# Substitutions in a minibinder against a Bacillus EndoU protein

Our target is an EndoU domain-containing protein from Bacillus: MSNIYQEIWDADMLGNGIQPTFNKDNVDNNKGYVLVEPTKVRTKEEKQDHMLIKEVHIPNSKIQSYDLVKKLFNNFFLNPHLREDNTVEEQKEVDELLKYAIQSNPMKLCRTFVETRKGTSLSDEQWYTYLHNIWFLQFNSKSGVNLSGFEHVFVGEKKKKGSSLNGYHFWYKYYLEDQLGENDKITYLGPRDKNSVPDVITFAFTLEASDAQTDSTLLYKPKGGFFIGISPEGLLALGAARFADTLSEHHTIELNNQNYDLVLYSFGKRSMRTFFPMYQ

We start from this 90-residue minibinder: GKPMTKESKEFIEFLKEFIKSDEGNELPAIKEVAKSLLAELEKAKTEDEFEKIIDEESKSINKQYAAAVFALLYAFLKKRGLIDDDDDNF

Modelled complex:
Amino acid sequence: MSNIYQEIWDADMLGNGIQPTFNKDNVDNNKGYVLVEPTKVRTKEEKQDHMLIKEVHIPNSKIQSYDLVKKLFNNFFLNPHLREDNTVEEQKEVDELLKYAIQSNPMKLCRTFVETRKGTSLSDEQWYTYLHNIWFLQFNSKSGVNLSGFEHVFVGEKKKKGSSLNGYHFWYKYYLEDQLGENDKITYLGPRDKNSVPDVITFAFTLEASDAQTDSTLLYKPKGGFFIGISPEGLLALGAARFADTLSEHHTIELNNQNYDLVLYSFGKRSMRTFFPMYQ
Amino acid sequence: GKPMTKESKEFIEFLKEFIKSDEGNELPAIKEVAKSLLAELEKAKTEDEFEKIIDEESKSINKQYAAAVFALLYAFLKKRGLIDDDDDNF
């Protein structure tokens, strides 16, 4: 078995993934790009904010999964101790995303990897249920109620008391919250590591977060980390493959000739608590 | 004016420690803000002067600077156990 993480990444970049880059010199507009600039924070005399993600071009042919995943972002309370209603419409949104994701090449590679590890084929219904449990099966813990891996990784959560941002490991949600005007909620606080390639960026930031139940509050993320440009289904596939590979909390992977610690915390043996990359 | 409080003096010491720490070395942009903030706070002789500097630096028109000051204040309070921190984060 070769490198499942590289296979998923490569398949995603040929699919709905958007190639990350430090410069636009050789970009293909038909494939899109994510332009990133993980530079040092400027001095206090400088009045303009620095944006980690400078530009995003997503071709129309790739946009559907991003539109599907966005429908889920407002289904979660910022305060993780508030019990969310799990409405029929919210279930439809999850089903739409997962059914779309399952047909993608990244997820097909993930499925083959999981079936090989299990030593058996799964029916389509068993595969759907397996993925749904990993990402969406809710659990209660000291950190909150009705938590899920999807909420933690894709959406992020406030701590009960304090100003830390938990989770929040999806580059596209970061991009959507770092726009001009009313969507200008991010303040970039500079790199945490060398960030020598654009594929994985680690850094610090603050998020001005609110929802219908929580007045605006400033949250600090000292160790943010993203797979830059990965599609929603690509990230779902990477996490599921990581979950099936080993439940050890730390696992070294190689991606694009760089080594990362691909961190995973699970809740029991069926569902994810968190998943994100770190430099070693 | 009133002399600086124990808490204010402890924050100054926290900044000195952060600047030399592994955490500070991993966050070079925040470390540079810590150095700048420390330089200003070392000018304060009274608690009123200390509080004025913190207020001004926290309200800097440079959003990145102000956010880094917030991050440093948060880290100090967390280290002292003055704000709630459930350890279930990542």

Every structure and binding effect you meet here is computed, and none is measured.

## Trial 1: S36D+N89A

Let's begin with the binder's Ser36, in helix 3, which grazes target Lys44, and Asn89, in its tail, which brushes target Lys159 and Asn166. Together, the substitutions are predicted to boost binding, so we keep both. Asp36 finds no steady partner, but the Ala89 backbone hydrogen-bonds to target His152, and nearby tail residues pick up target Ser143 and Lys159. A better-seated tail may be the reason, though we cannot credit either substitution alone.

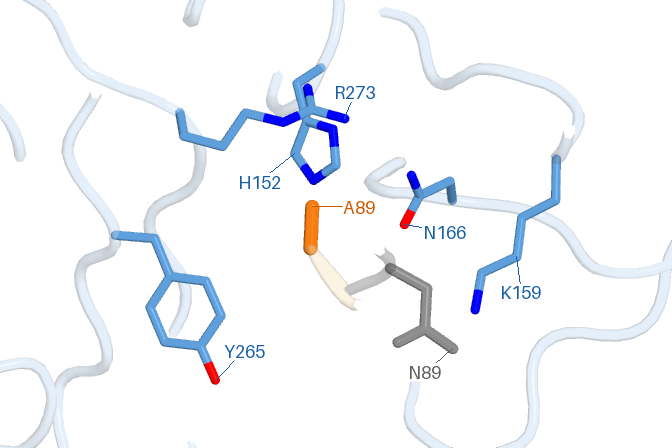
N89A near target His152, Lys159 and Asn166, with the old side chain gray, the new one orange and target residues blue. The close-ups each come from a single predicted structure, whose polar contacts are dashed; only those that persist from model to model count as bonds in the text.

## Trial 2: L27I

Leu27, in a binder loop, rests against target Arg192. Swapping it for its isomer is predicted to diminish binding sharply. Ile27 still touches Arg192, but binder Ile30 loses target Tyr220, and binder Glu57 loses its salt bridge to target Lys44. Branching closer to the backbone may reshape the loop and shift the next helix.

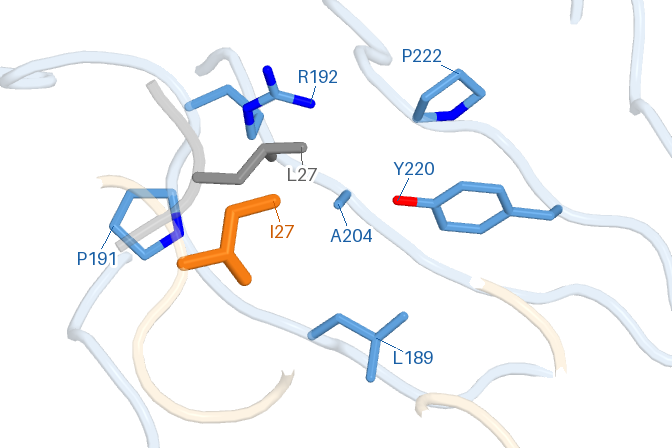
L27I among target Leu189, Arg192 and Tyr220.

## Trial 3: A67V

In the binder's helix 5, Ala67 sits against target Thr187 and Thr206. Valine here is predicted to be deleterious. It adds a contact with target Leu189, yet the salt bridge from binder Lys63 to target Asp184 disappears. The extra bulk probably nudges a closely fitted helix.

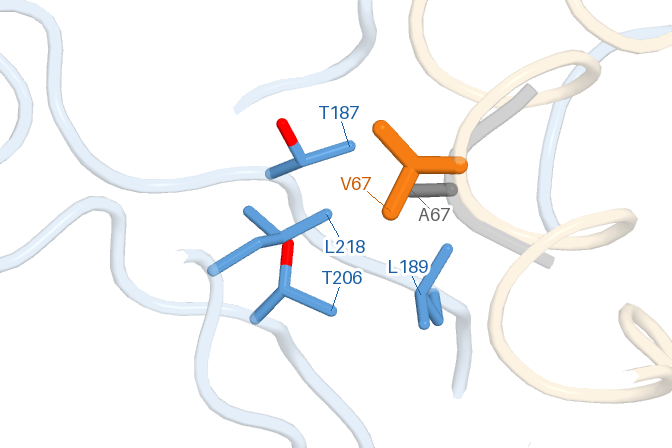
A67V beside target Thr187, Leu189 and Thr206.

## Trial 4: L27N+A71M

Now we make binder Leu27, which touches target Arg192, polar, and lengthen binder Ala71, which touches target Tyr220. The pair is predicted to destabilize the complex severely. The binder cannot be placed reliably, so we have no new contacts to read. Lost hydrophobic contact or crowding could each be responsible.

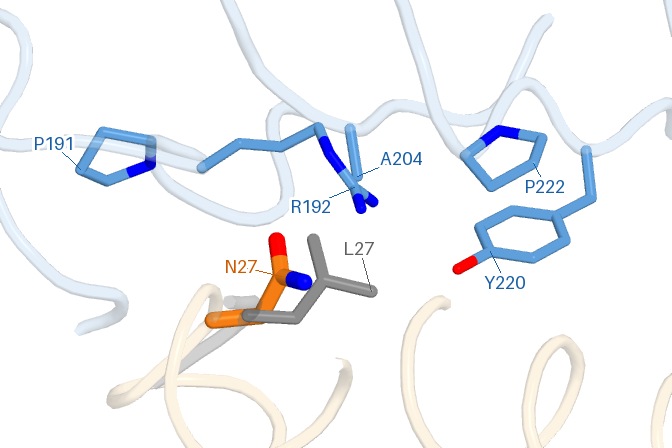
L27N, laid onto the earlier design's pose, near target Pro191, Arg192 and Tyr220.

## Trial 5: E23N+S60K

Glu23, in the binder's helix 2, forms a salt bridge with target Arg192, while its loop residue Ser60 has no lasting partner. This combination is predicted to be highly damaging. Neither new side chain holds the target, and binder Asn62 loses its hydrogen bonds to the backbone of target Thr43 and Lys44. The cause could be the missing charge, a disturbed loop around Lys60, or both.

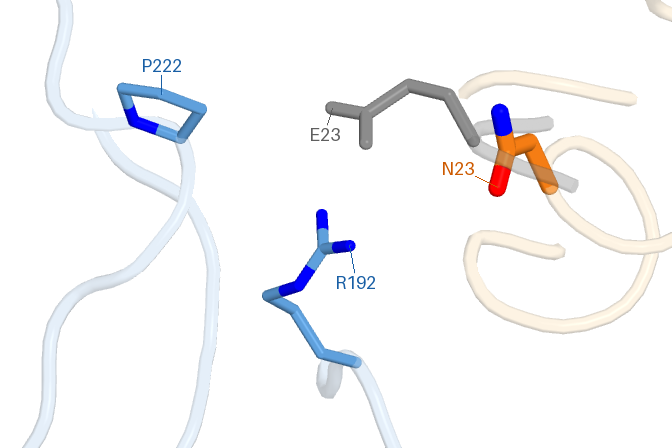
E23N with target Arg192 and Pro222.

## Trial 6: A29E

Ala29, early in the binder's helix 3, leans on target Val41. Glutamate is predicted to diminish binding. It lies against target Gly190 and Pro191 instead, where its charge probably finds little compensation.

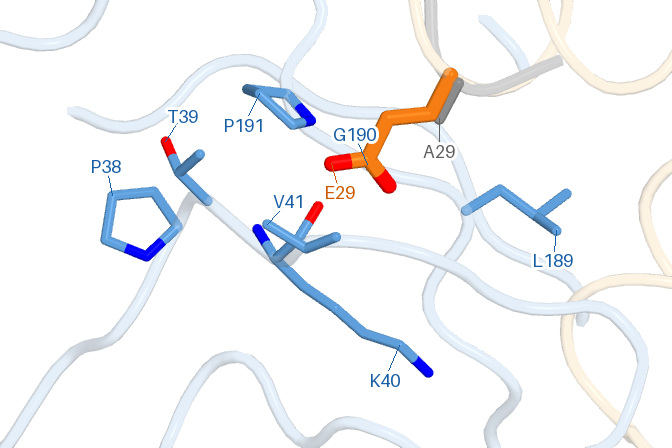
A29E near target Val41, Gly190 and Pro191.

## Trial 7: P28R+F90M

Binder Pro28, in helix 3, only skims target Pro191. Phe90, at the tail's tip, contacts target Tyr265 and Phe276 and also makes backbone hydrogen bonds. Replacing both is predicted to destabilize the complex. Arg28 puts a positive charge beside target Lys40, while Met90 keeps Tyr265 but loses Phe276. Both repulsion and the missing aromatic ring are plausible causes.

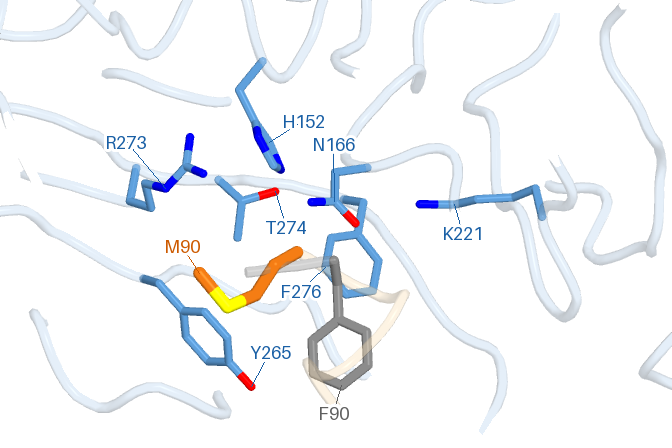
F90M among target His152, Tyr265 and Phe276.

## Trial 8: Q64W

Gln64, in the binder's helix 5, touches target Val41 and Thr187 and hydrogen-bonds to the backbone of target His50 and Tyr188. Tryptophan is predicted to be strongly deleterious. It keeps the Tyr188 bond and reaches target Gln48 and Leu189, but the His50 bond goes, as does binder Asn62's bond to target Thr43. A bulky ring seems a poor substitute for an amide that both donates and accepts hydrogen bonds.

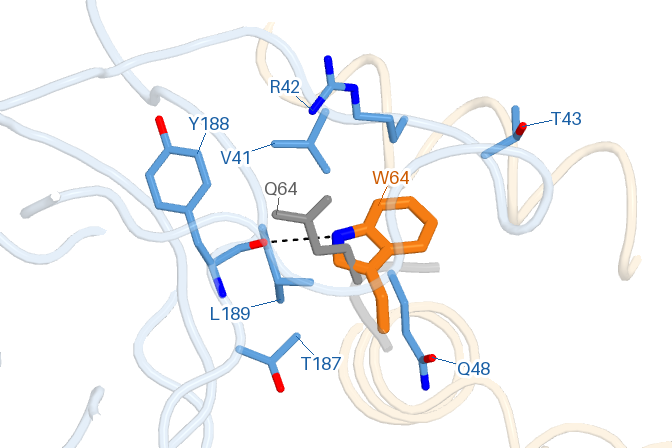
Q64W among target Val41, Gln48, Tyr188 and Leu189.

## Trial 9: A75Y

Farther along helix 5, binder Ala75 makes no consistent contact with the target. Tyrosine is predicted to stabilize the complex, and it joins the best design so far. Tyr75 both lies against target Tyr220 and hydrogen-bonds to it, apparently spanning a gap that alanine cannot.

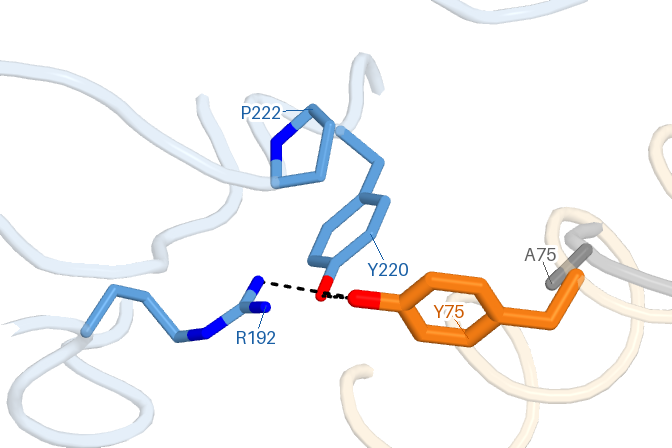
A75Y beside target Arg192, Tyr220 and Pro222.

## Trial 10: Y75F

What if we remove just the hydroxyl from binder Tyr75, the new partner of target Tyr220? That is predicted to diminish binding greatly. Phe75 still touches Tyr220, but the hydrogen bond is gone, along with binder Glu23's salt bridge to target Arg192. We can infer that a ring pays off here when its hydroxyl anchors it.

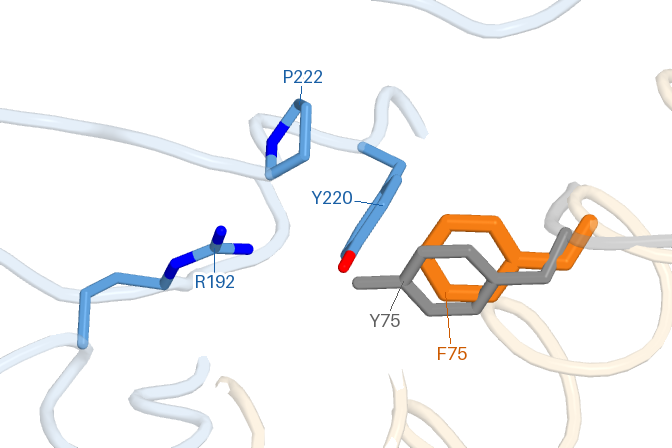
Y75F beside target Arg192, Tyr220 and Pro222.

## Trial 11: D87E

Back in the binder's tail, Asp87 makes only glancing contact with target Tyr265. Lengthening it is predicted to be neutral, so aspartate stays. Glu87 does settle against Tyr265 and form a salt bridge with target Arg273. These contacts don't explain why no gain follows.

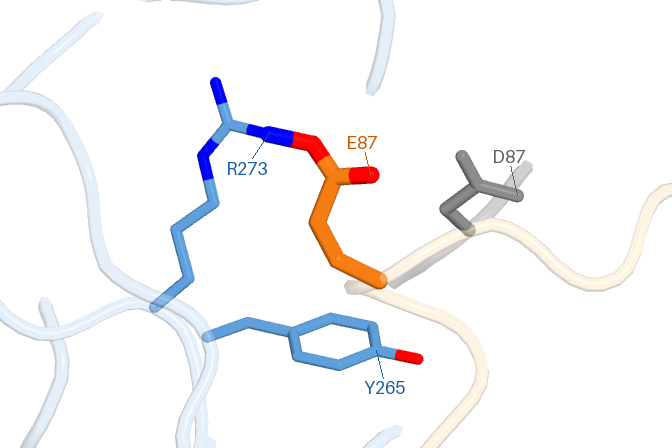
D87E with target Tyr265 and Arg273.

## Trial 12: L27W+I30Y

Here we put large aromatics in place of binder Leu27, against target Arg192, and binder Ile30, against target Leu189. The pair is predicted to be severely damaging. No trustworthy arrangement of the complex emerges. Overcrowding is a reasonable guess, but we cannot assign it to either position.

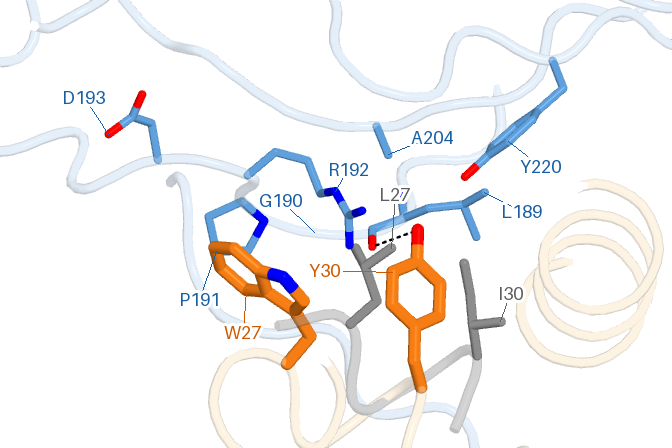
L27W+I30Y near target Leu189, Arg192 and Tyr220.

## Trial 13: Y74F

Tyr74, in the binder's helix 5, lies against target Tyr220 and Pro222. Removing its hydroxyl is predicted to be tolerated, with no clear gain, so tyrosine stays. Phe74 keeps Tyr220 and touches target Ser163 and Ser164. Compare that with position 75: here the ring alone appears sufficient.

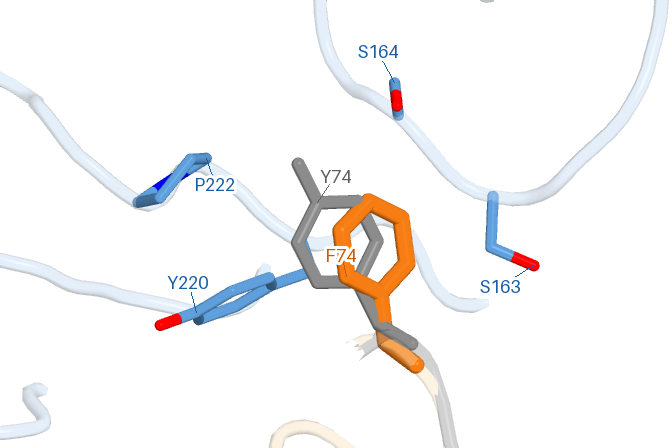
Y74F among target Ser163, Ser164, Tyr220 and Pro222.

## Trial 14: A68G

In the same helix, binder Ala68 just brushes target Leu189. Glycine is predicted to leave binding about the same and is not carried forward. The contact remains marginal, suggesting that the methyl group contributes little.

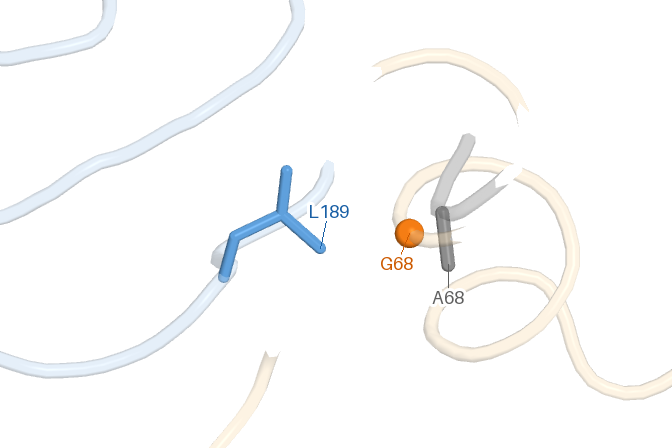
A68G next to target Leu189.

## Trial 15: A29V

We return to binder Ala29, which now touches target Val41 and Arg42 and shares a backbone hydrogen bond with Val41. Valine is predicted to be advantageous, and we keep it. Val29 nestles against target Lys40, Leu189 and Gly190, while binder Asp36 gains a salt bridge to target Arg42. Recall the glutamate: this spot seems to welcome a little more bulk, provided it is nonpolar.

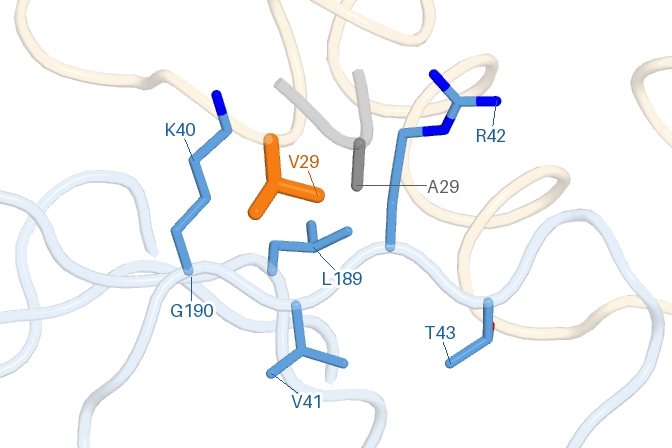
A29V among target Lys40, Val41, Leu189 and Gly190.

## Trial 16: Q64N

In the best design so far, binder Gln64 hydrogen-bonds to the backbone of target Val41, Thr43 and Tyr188. Shortening it by one carbon is predicted to destabilize the complex greatly. Asn64 touches target Val41 and Thr187 but makes none of those bonds. Taken with the tryptophan result, this suggests that the site needs both the amide and glutamine's reach.

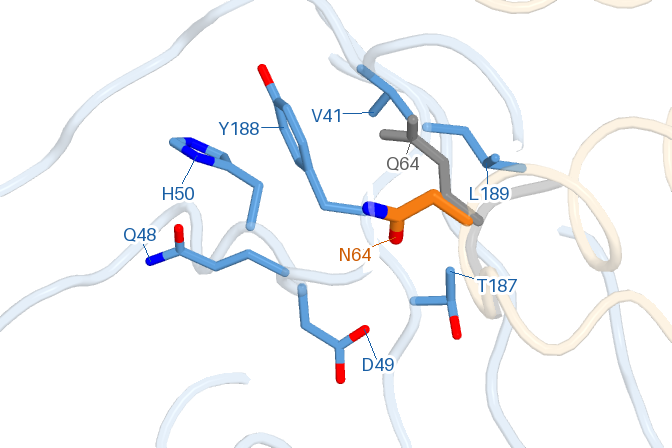
Q64N near target Val41, Thr187 and Tyr188.

## Trial 17: Y74R

Now we trade the ring of binder Tyr74, resting on target Tyr220, for a flexible, charged chain. Arginine is predicted to be highly deleterious. Yet it keeps Tyr220, touches target Ser163 and hydrogen-bonds to target Ser164, so its contacts don't explain the drop. Since phenylalanine is tolerated, the aromatic ring is probably what matters.

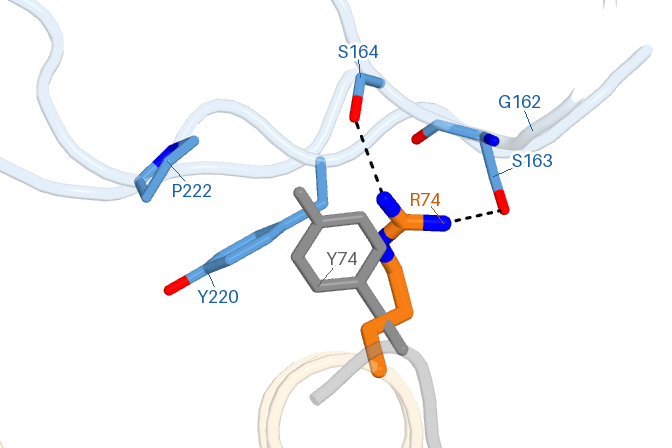
Y74R beside target Ser163, Ser164 and Tyr220.

## The design with A29V+S36D+A75Y+N89A

Our best design overall comes from trial 15 and is predicted to bind far better than the starting one: GKPMTKESKEFIEFLKEFIKSDEGNELPVIKEVAKDLLAELEKAKTEDEFEKIIDEESKSINKQYAAAVFALLYYFLKKRGLIDDDDDAF

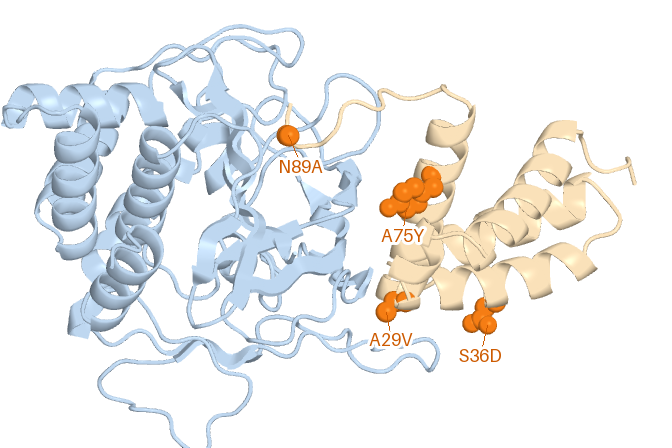
The whole final complex, with the target pale blue, the binder pale orange and the side chains of A29V+S36D+A75Y+N89A as orange spheres.

So what does this target want from a binder? Along helix 5, the predictions favor glutamine at 64 to reach the target's backbone, a small residue at 67, and aromatic rings at 74 and 75 against target Tyr220. The hydroxyl matters at 75 but appears optional at 74.

Facing the target's stretch from Leu189 to Arg192, they favor leucine at binder position 27 and a compact hydrophobic residue such as valine at 29. They also support keeping the binder's Glu23, Ile30, Ala71 and Phe90, and adopting Asp36 with Ala89, though that evidence comes only from paired substitutions. Binder positions 68 and 87 tolerate the small changes we see here.

The predictions argue against isoleucine at 27, glutamate at 29, a shorter or bulkier side chain at 64, extra bulk at 67 and arginine at 74. Several of those make new contacts and still fare worse, so always weigh what a substitution adds against what it displaces.